# Mutating an antibody Fv against translation initiation factor IF-1

The target was translation initiation factor IF-1 from Streptococcus thermophilus.

Target sequence: MAKEDVIEIEGKVVETMPNAMFTVELENGHQILATVSGKIRKNYIRILVGDRVTVEMSPYDLTRGRITYRFK

Starting Fv, numbered sequentially along each chain: VH: EVQLVESGGGLVQPGGSLRLSCAASGFTFSDANMNWVRQAPGKGLEWVGQIWSNKSKGTTHYAESVKGRFTISRDDSKNSLYLQMNSLKTEDTAVYYCAREDVLGSGPDYWGQGTTVTVSS VL: DIVMTQTPLSLSVTPGQPASISCKSSQSLTAINGKNFLNWVLQKPGQSPQRLIYEASNRDSGVPDRFSGSGSGTDFTLKISRVEAEDVGVYYCMQTKSLPTFGQGTKLEIK

Structure prediction before any mutation:
């Protein structure tokens, strides 16, 4: 993955799914399917519905992302 | 009502530069994602690039054919979108449209009238 | 890039008759939640493009109900139940799942 093709954007978790996957709603209602980053997984950070998160996305697939940060 | 008005088109030699502007009104410009789309004479539509709203960090993306030569920017205080075109080629000859994308991923919902760029010796 | 292929590229229709335009993508445009990242755009002669259909099947405000979009995955269709003279122009499908790309366009004419 090219380094400069990575997008960071904020969203809100609206649904949890099996295998540490989440539906995240971005601004204006756009929803993506997100996994969690290795940092989130290693640190056992719990992600719940309603949490605000930063997701990492690619412009080559606007339907998917990866949660890299959970806001408190 | 939503309005988008492009300007800045003209005749330029290959290798030259040109800056297009798009003046927006009738909506909250700062919330919108914006696209540039072009149409060569007698040809179909070609997406050029987009800039996300500032709430989405103002990220830009470009078609491979223009990457490195074109730069999209926005000035939310002036409700304006810009396209800086450098190292122009004859194949960049087209009508250039600015287009609003209200919801990211839903595609452009309002288009301007276009401005014509001609790259010719 | 996702390649979009339209058929036919040209269509001549008697007024009042139906028309159908096919759009096929090189990759699925359907997200897991069922949302389709496919739009239909019309460019009437001498005019700027206008969006007709978003998310494969939702008509924009002001678009007559004789226009309908359908499909999922890699196969999408725009139908006009009864073509009118004002429907002439070039119809493009457009994907927005990745870096946006258009189909080649289908020119609709009245015969």
């Amino acid at each position: 993955m090219a380094k400069e093709d990575v997008i960071e954007i904020e969203g809100k978790v609206v649904e949890t799914m099996p295998n540490a996957m989440f539906t995240v709603e971005l601004e204006n209602g756009h929803q993506i399917l997100a996994t969690v980053s290795g940092k989130i997984r290693k640190n056992y950070i719990r992600i719940l519905v309603g949490d605000r998160v930063t997701v990492e996305m690619s412009p080559y697939d606007l339907t998917r992302g990866r949660i890299t940060y959970r806001f408190k | 009502e939503v309005q988008l008005v492009e300007s800045g088109g003209g005749l330029v030699q290959p290798g030259g530069s040109l800056r297009l502007s798009c003046a927006a009104s009738g909506f909250t410009f700062s919330d919108a994602n914006m696209n540039w789309v072009r149409q060569a004479p007698g040809k179909g539509l070609e997406w050029v690039g987009q800039i996300w709203s500032n709430k989405s960090k103002g990220t830009t993306h470009y078609a491979e054919s223009v990457k490195g030569r074109f730069t999209i920017s926005r000035d939310d205080s002036k409700n304006s979108l810009y396209l800086q075109m450098n190292s122009l080629k004859t194949e960049d000859t087209a009508v250039y449209y600015c287009a609003r994308e209200d919801v990211l991923g839903s595609g452009p919902d309002y288009w301007g009238q276009g401005t014509t760029v001609t790259v010719s010796s | 890039d996702i390649v979009m292929t339209q058929t036919p590229l040209s269509l001549s229709v008697t007024p009042g008759q139906p028309a159908s335009i096919s759009c096929k993508s090189s990759q699925s445009l359907t997200a897991i939640n069922g949302k389709n990242f496919l739009n239909w755009v019309l460019q009437k002669p001498g005019q700027s493009p206008q969006r007709l259909i978003y998310e494969a099947s939702n008509r924009d405000s002001g678009v007559p109900d004789r226009f309908s979009g359908s499909g999922s995955g890699t196969d999408f269709t725009l139908k006009i139940s009864r073509v009118e003279a004002e429907d002439v122009g070039v119809y493009y499908c457009m994907q927005t799942k990745s870096l946006p790309t258009f189909g080649q366009g289908t020119k609709l004419e009245i015969k």

Every structure and every statement about binding here came from computation rather than experiment.

## The heavy- and light-chain loops

The first mutant combined H:T59->L and L:K97->Y (H: and L: mark the binder's heavy and light chains, and target residues have no prefix). H:T59 had only grazed I7, while L:K97 lay against T63 and shared a backbone hydrogen bond with L62. The predicted outcome was a loss of affinity. The mutant could not be placed reliably on the target, so the cause stayed unclear.

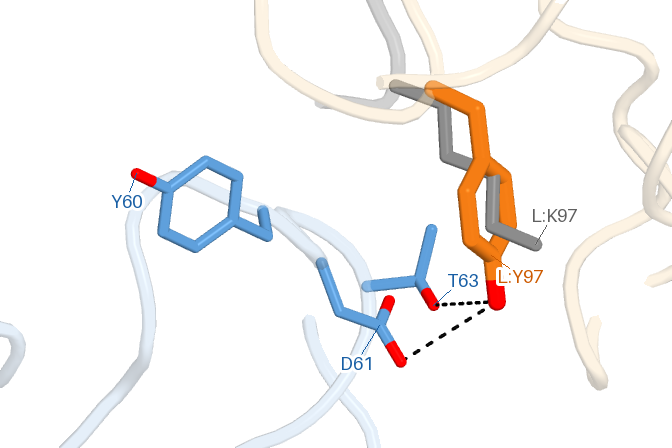
L:K97->Y beside Y60, D61 and T63, with the old side chain gray, the new one orange and target residues blue, as in all close-ups. The close-ups each come from a single predicted structure, whose polar contacts are dashed; the discussion ignores those that don't recur across predictions.

Next came L:N33->D and L:T96->S, whose old side chains had brushed Q31 and L62, respectively. In this mutant, predicted recognition of the target was far better, and it became the parent. L:D33 settled against Q31 and hydrogen-bonded to its backbone, while L:S96 stayed marginal. The pose also shifted: H:S56 and H:H61 bonded to the backbones of E8 and D5, and H:K57 met E8. The new contacts suggested the aspartate mattered more, although neither mutation was tested alone.

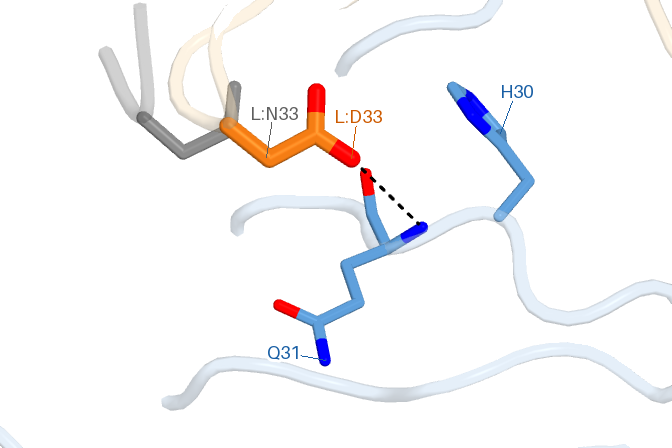
L:N33->D beside H30 and Q31.

H:L104->Y and L:S98->G replaced a leucine that made a backbone hydrogen bond to N28 and a serine that rested on Y60 and bonded to its backbone. Given these mutations, modelled binding dropped sharply. No dependable pose emerged. The larger ring may have been hard to fit, or glycine may have loosened CDR-L3.

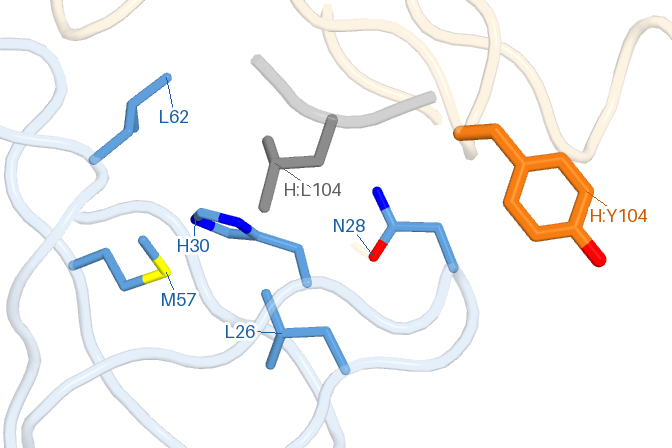
H:L104->Y laid onto the parent's pose, among L26, N28, H30, M57 and L62.

L:S98->G was then paired with H:K57->G, removing the side chains that lay against Y60 and E8. With this pair adopted, the target was expected to be held more weakly. H:G57 made no lasting contact, and L:G98 only skimmed P59, Y60 and D61. The hydrogen bonds from H:H61 to D5 and from L:K35 to G29 also went. Lost packing and more flexible loops could both have contributed.

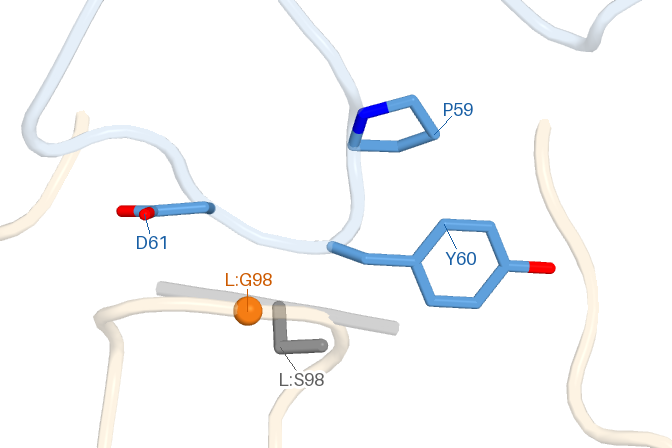
L:S98->G beside P59, Y60 and D61.

L:S98->L and L:L99->I changed the serine on Y60 and its neighbor, which covered P59 and Y60 and paired backbones with P59. This mutant was predicted to engage the target far less strongly than the parent did. Its pose was uncertain, but leucine lacks serine's hydroxyl, and isoleucine branches close to the backbone, so either might have disturbed this closely fitted stretch.

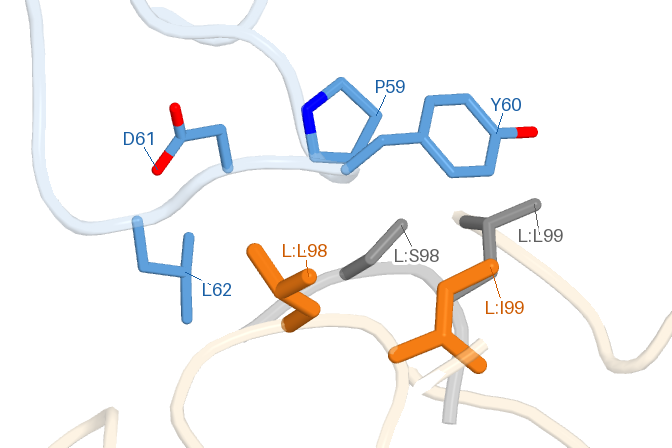
L:S98->L and L:L99->I beside P59, Y60, D61 and L62.

H:K57->D and L:K97->Q replaced the lysines lying on E8 and T63, the latter also paired with the L62 backbone. Grafting them onto the parent greatly loosened its computed grip. There was no trustworthy pose to inspect. Losing positive charge near E8 and D61, and bringing an aspartate toward E8, plausibly suited this acidic surface poorly.

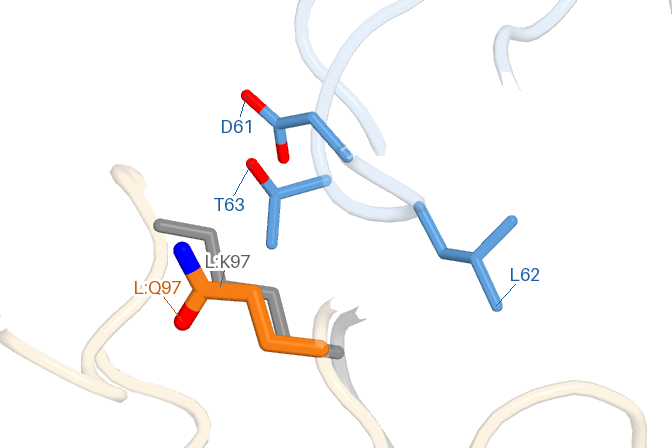
L:K97->Q laid onto the parent's pose, beside D61, L62 and T63.

H:L104->H and L:F37->Q altered the leucine at N28 and the phenylalanine that sat on H30 and T63. The predicted outcome was a large loss of affinity. Again the placement was unresolved. Both mutations made a hydrophobic side chain polar, which may have made burial against the target more costly.

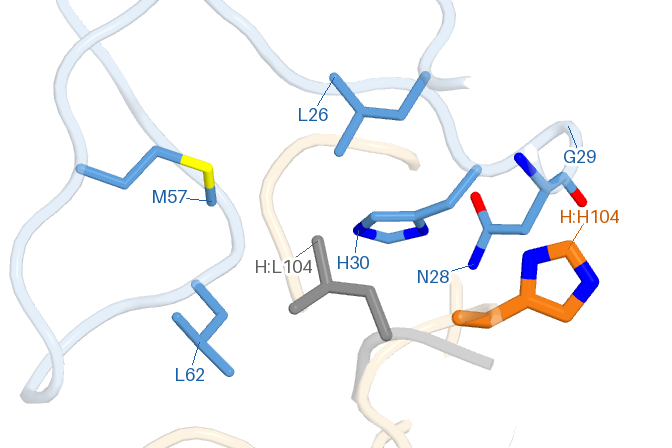
H:L104->H laid onto the parent's pose, among L26, N28, G29, H30, M57 and L62.

## CDR-H2 and CDR-L1

H:S56->R, on its own, replaced the serine that hydrogen-bonded to the E8 backbone. In this mutant, modelled recognition was poorer. The arginine lay along I9 and formed a salt bridge with E27, but the E8 bond disappeared, as did that from H:H61 to D5. A charge pair on a long, flexible side chain apparently did not repay those losses.

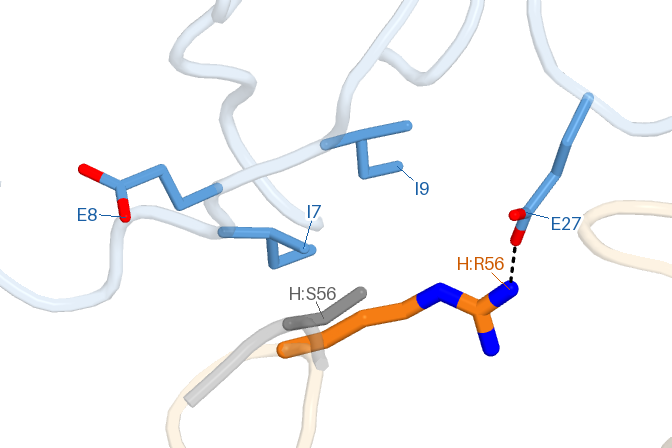
H:S56->R beside I7, E8, I9 and E27.

H:S53->P changed a serine with no persistent target contact in the parent. With proline there, predicted binding rose, and this mutant became the parent. Proline made no lasting contact either, but H:T59 gained a hydrogen bond to the V6 backbone, while L:K35 lost its bond to G29. The benefit was probably indirect, perhaps from proline restricting CDR-H2 to a suitable shape.

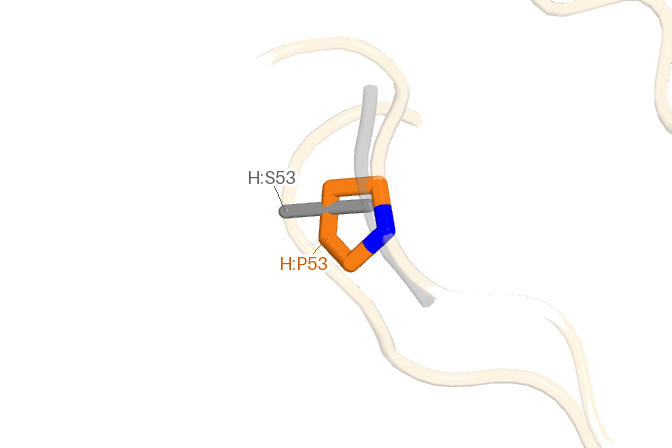
H:S53->P, with no target residue close enough to be drawn.

L:I32->A and L:F37->S shortened the side chains that lay on L33 and on H30 and T63, respectively. With both adopted, the target was expected to be held far more weakly. Alanine only brushed L33 and R64, and serine scarcely reached T63. L:D33 and L:K97 lost packing, H:T59 lost its V6 bond, and H:D31 came near the like-charged E27. CDR-L1 seemed to need hydrophobic bulk at one or both positions to seat the Fv.

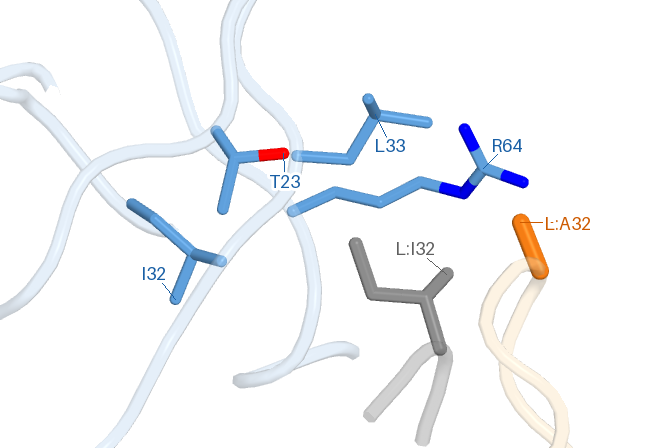
L:I32->A beside the target's T23, I32, L33 and R64.

## Around the edges of the interface

L:T30->L came with L:S96->T, which restored the starting residue. L:T30 had made no stable contact, and L:S96 had grazed L62. The mutant was predicted to engage the target more strongly than the parent did, and was carried forward. L:L30 just reached T63 and L:T96 still grazed L62, but L:I32 now also touched Q31, and L:K97 touched D61. The gain may have come from better seating of these neighbors.

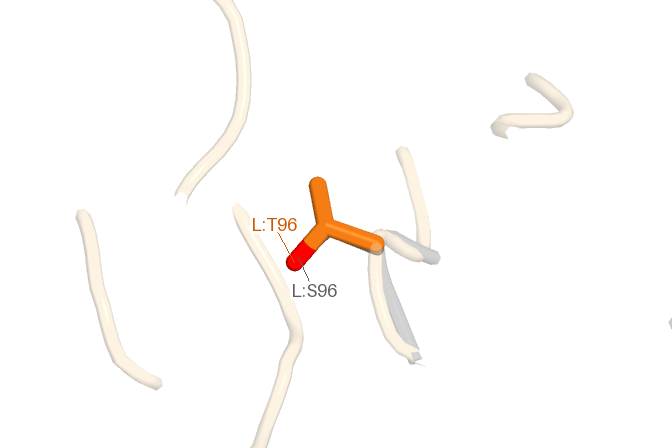
L:S96->T, with no target residue close enough to be drawn.

H:D31->K reversed the charge of a CDR-H1 residue that had no sustained contact. Grafting it onto the parent left the computed grip about the same, and it was not kept. Lysine found no steady partner either, suggesting that charge here mattered little in this pose.

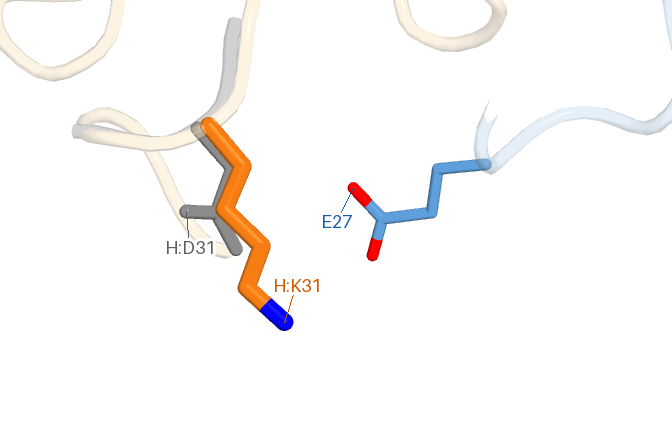
H:D31->K near E27.

H:K57->G and L:S98->G were tried again on the newer parent, where the old residues still met E8 and Y60. The prediction was a loss of affinity. Once more, H:G57 lost contact and L:G98 only skimmed the target. H:W52 gained I9 and H:S56 paired backbones with E8, but the salt bridge from H:K55 to E27 went, along with the hold of H:T59 on D5 and V6. CDR-H2 seemed to rearrange without recovering what was lost.

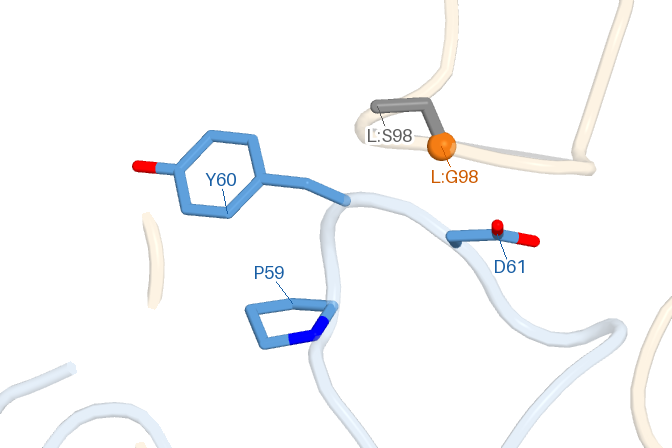
L:S98->G beside P59, Y60 and D61.

L:T96->A trimmed the threonine that lightly touched L62. In this mutant, predicted recognition was essentially intact, and the parent stayed. Alanine touched L62 just as lightly, although H:V103 came off N28. This tolerance suggested that the earlier gains owed more to L:D33 and L:L30 than to the accompanying changes here.

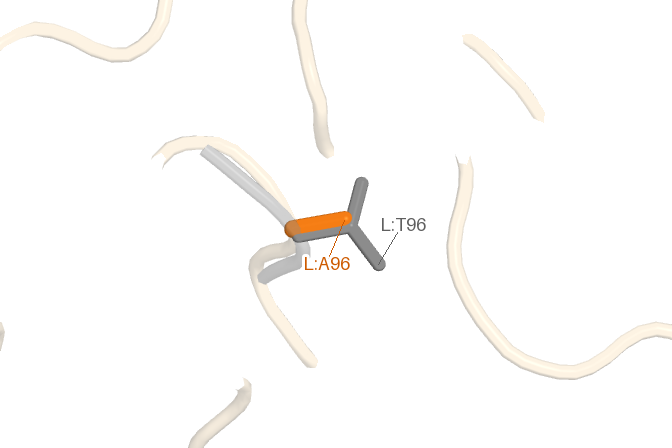
L:T96->A, with no target residue close enough to be drawn.

## Facing the target's strands

H:S56->Y and L:D33->K replaced the residues hydrogen-bonded to the backbones of E8 and Q31. Given this pair, modelled binding dropped. Tyrosine lay on I9 and E27 and bonded to the latter, while lysine formed a salt bridge with E15. H:W52 and H:L104 gained packing, but H:T59 lost D5 and V6, and H:H61 no longer rested on D5. As with H:S56->R, exchanging bonds to the target's backbone for side-chain contacts appeared a poor trade.

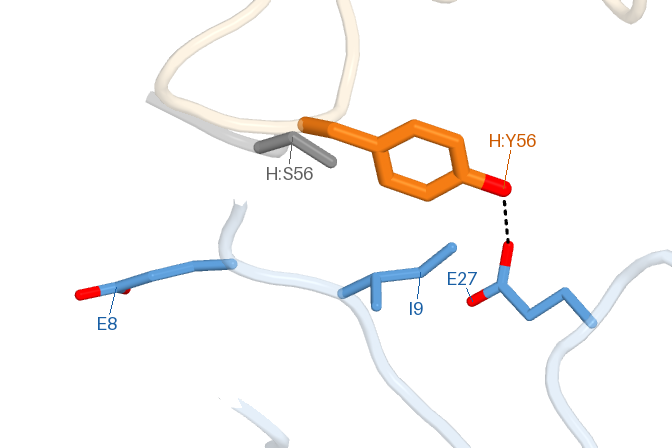
H:S56->Y beside E8, I9 and E27.

H:W52->L and L:F37->Y changed the tryptophan on I7 and the phenylalanine on H30, L62 and T63. With both adopted, the target was expected to be held much more weakly. Leucine still met I7, but tyrosine kept only H30. H:L104 gained I7 and L62 while losing its N28 bond, H:T59 lost its V6 bond, and L:I32 left T23. The added hydroxyl may have displaced the ring, or the smaller leucine may have let the heavy chain resettle.

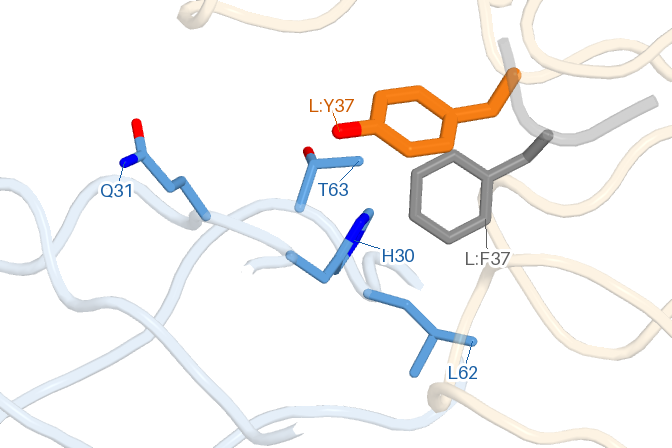
L:F37->Y beside H30, Q31, L62 and T63.

## The whole interface

The best design carried H:S53->P, L:T30->L and L:N33->D. It was predicted to bind far better than the start, with moderate confidence in the modelled interface.

Its sequence: VH: EVQLVESGGGLVQPGGSLRLSCAASGFTFSDANMNWVRQAPGKGLEWVGQIWPNKSKGTTHYAESVKGRFTISRDDSKNSLYLQMNSLKTEDTAVYYCAREDVLGSGPDYWGQGTTVTVSS VL: DIVMTQTPLSLSVTPGQPASISCKSSQSLLAIDGKNFLNWVLQKPGQSPQRLIYEASNRDSGVPDRFSGSGSGTDFTLKISRVEAEDVGVYYCMQTKSLPTFGQGTKLEIK

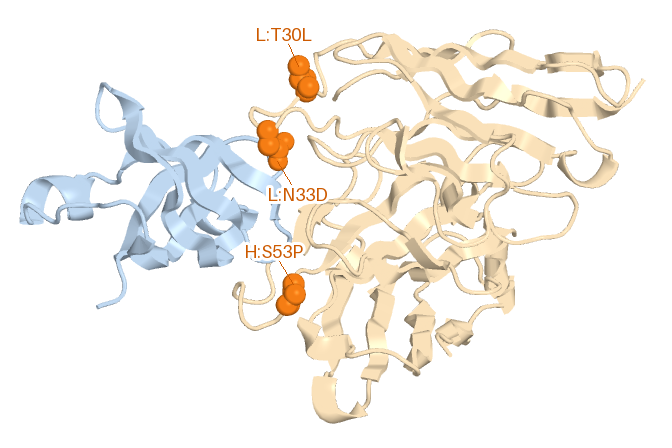
The final complex, with the target pale blue, the binder pale orange and side chains that differ from the start as orange spheres.

The predictions favored a binder that hydrogen-bonded to the target's backbone through short polar residues: H:S56 at E8, H:T59 at V6, L:D33 at Q31 and L:S98 at Y60. Framework residue H:H61 did likewise at D5, while L:K97 and L:L99 paired backbones with L62 and P59. Hydrophobic packing came from H:W52 on I7, H:L104 on I9, L:I32 around L33, and L:F37 across H30, L62 and T63. Lysines H:K55, H:K57 and L:K97 faced acidic residues, and H:P53 appeared to help indirectly.

The predictions disfavored large side chains in place of H:S56, even when these reached E27. Every mutant that replaced L:F37, L:S98, L:K97, H:K57 or H:L104 also fared worse. Those mutations always came in pairs, so their individual costs remained uncertain, but keeping these residues was the course the predictions supported.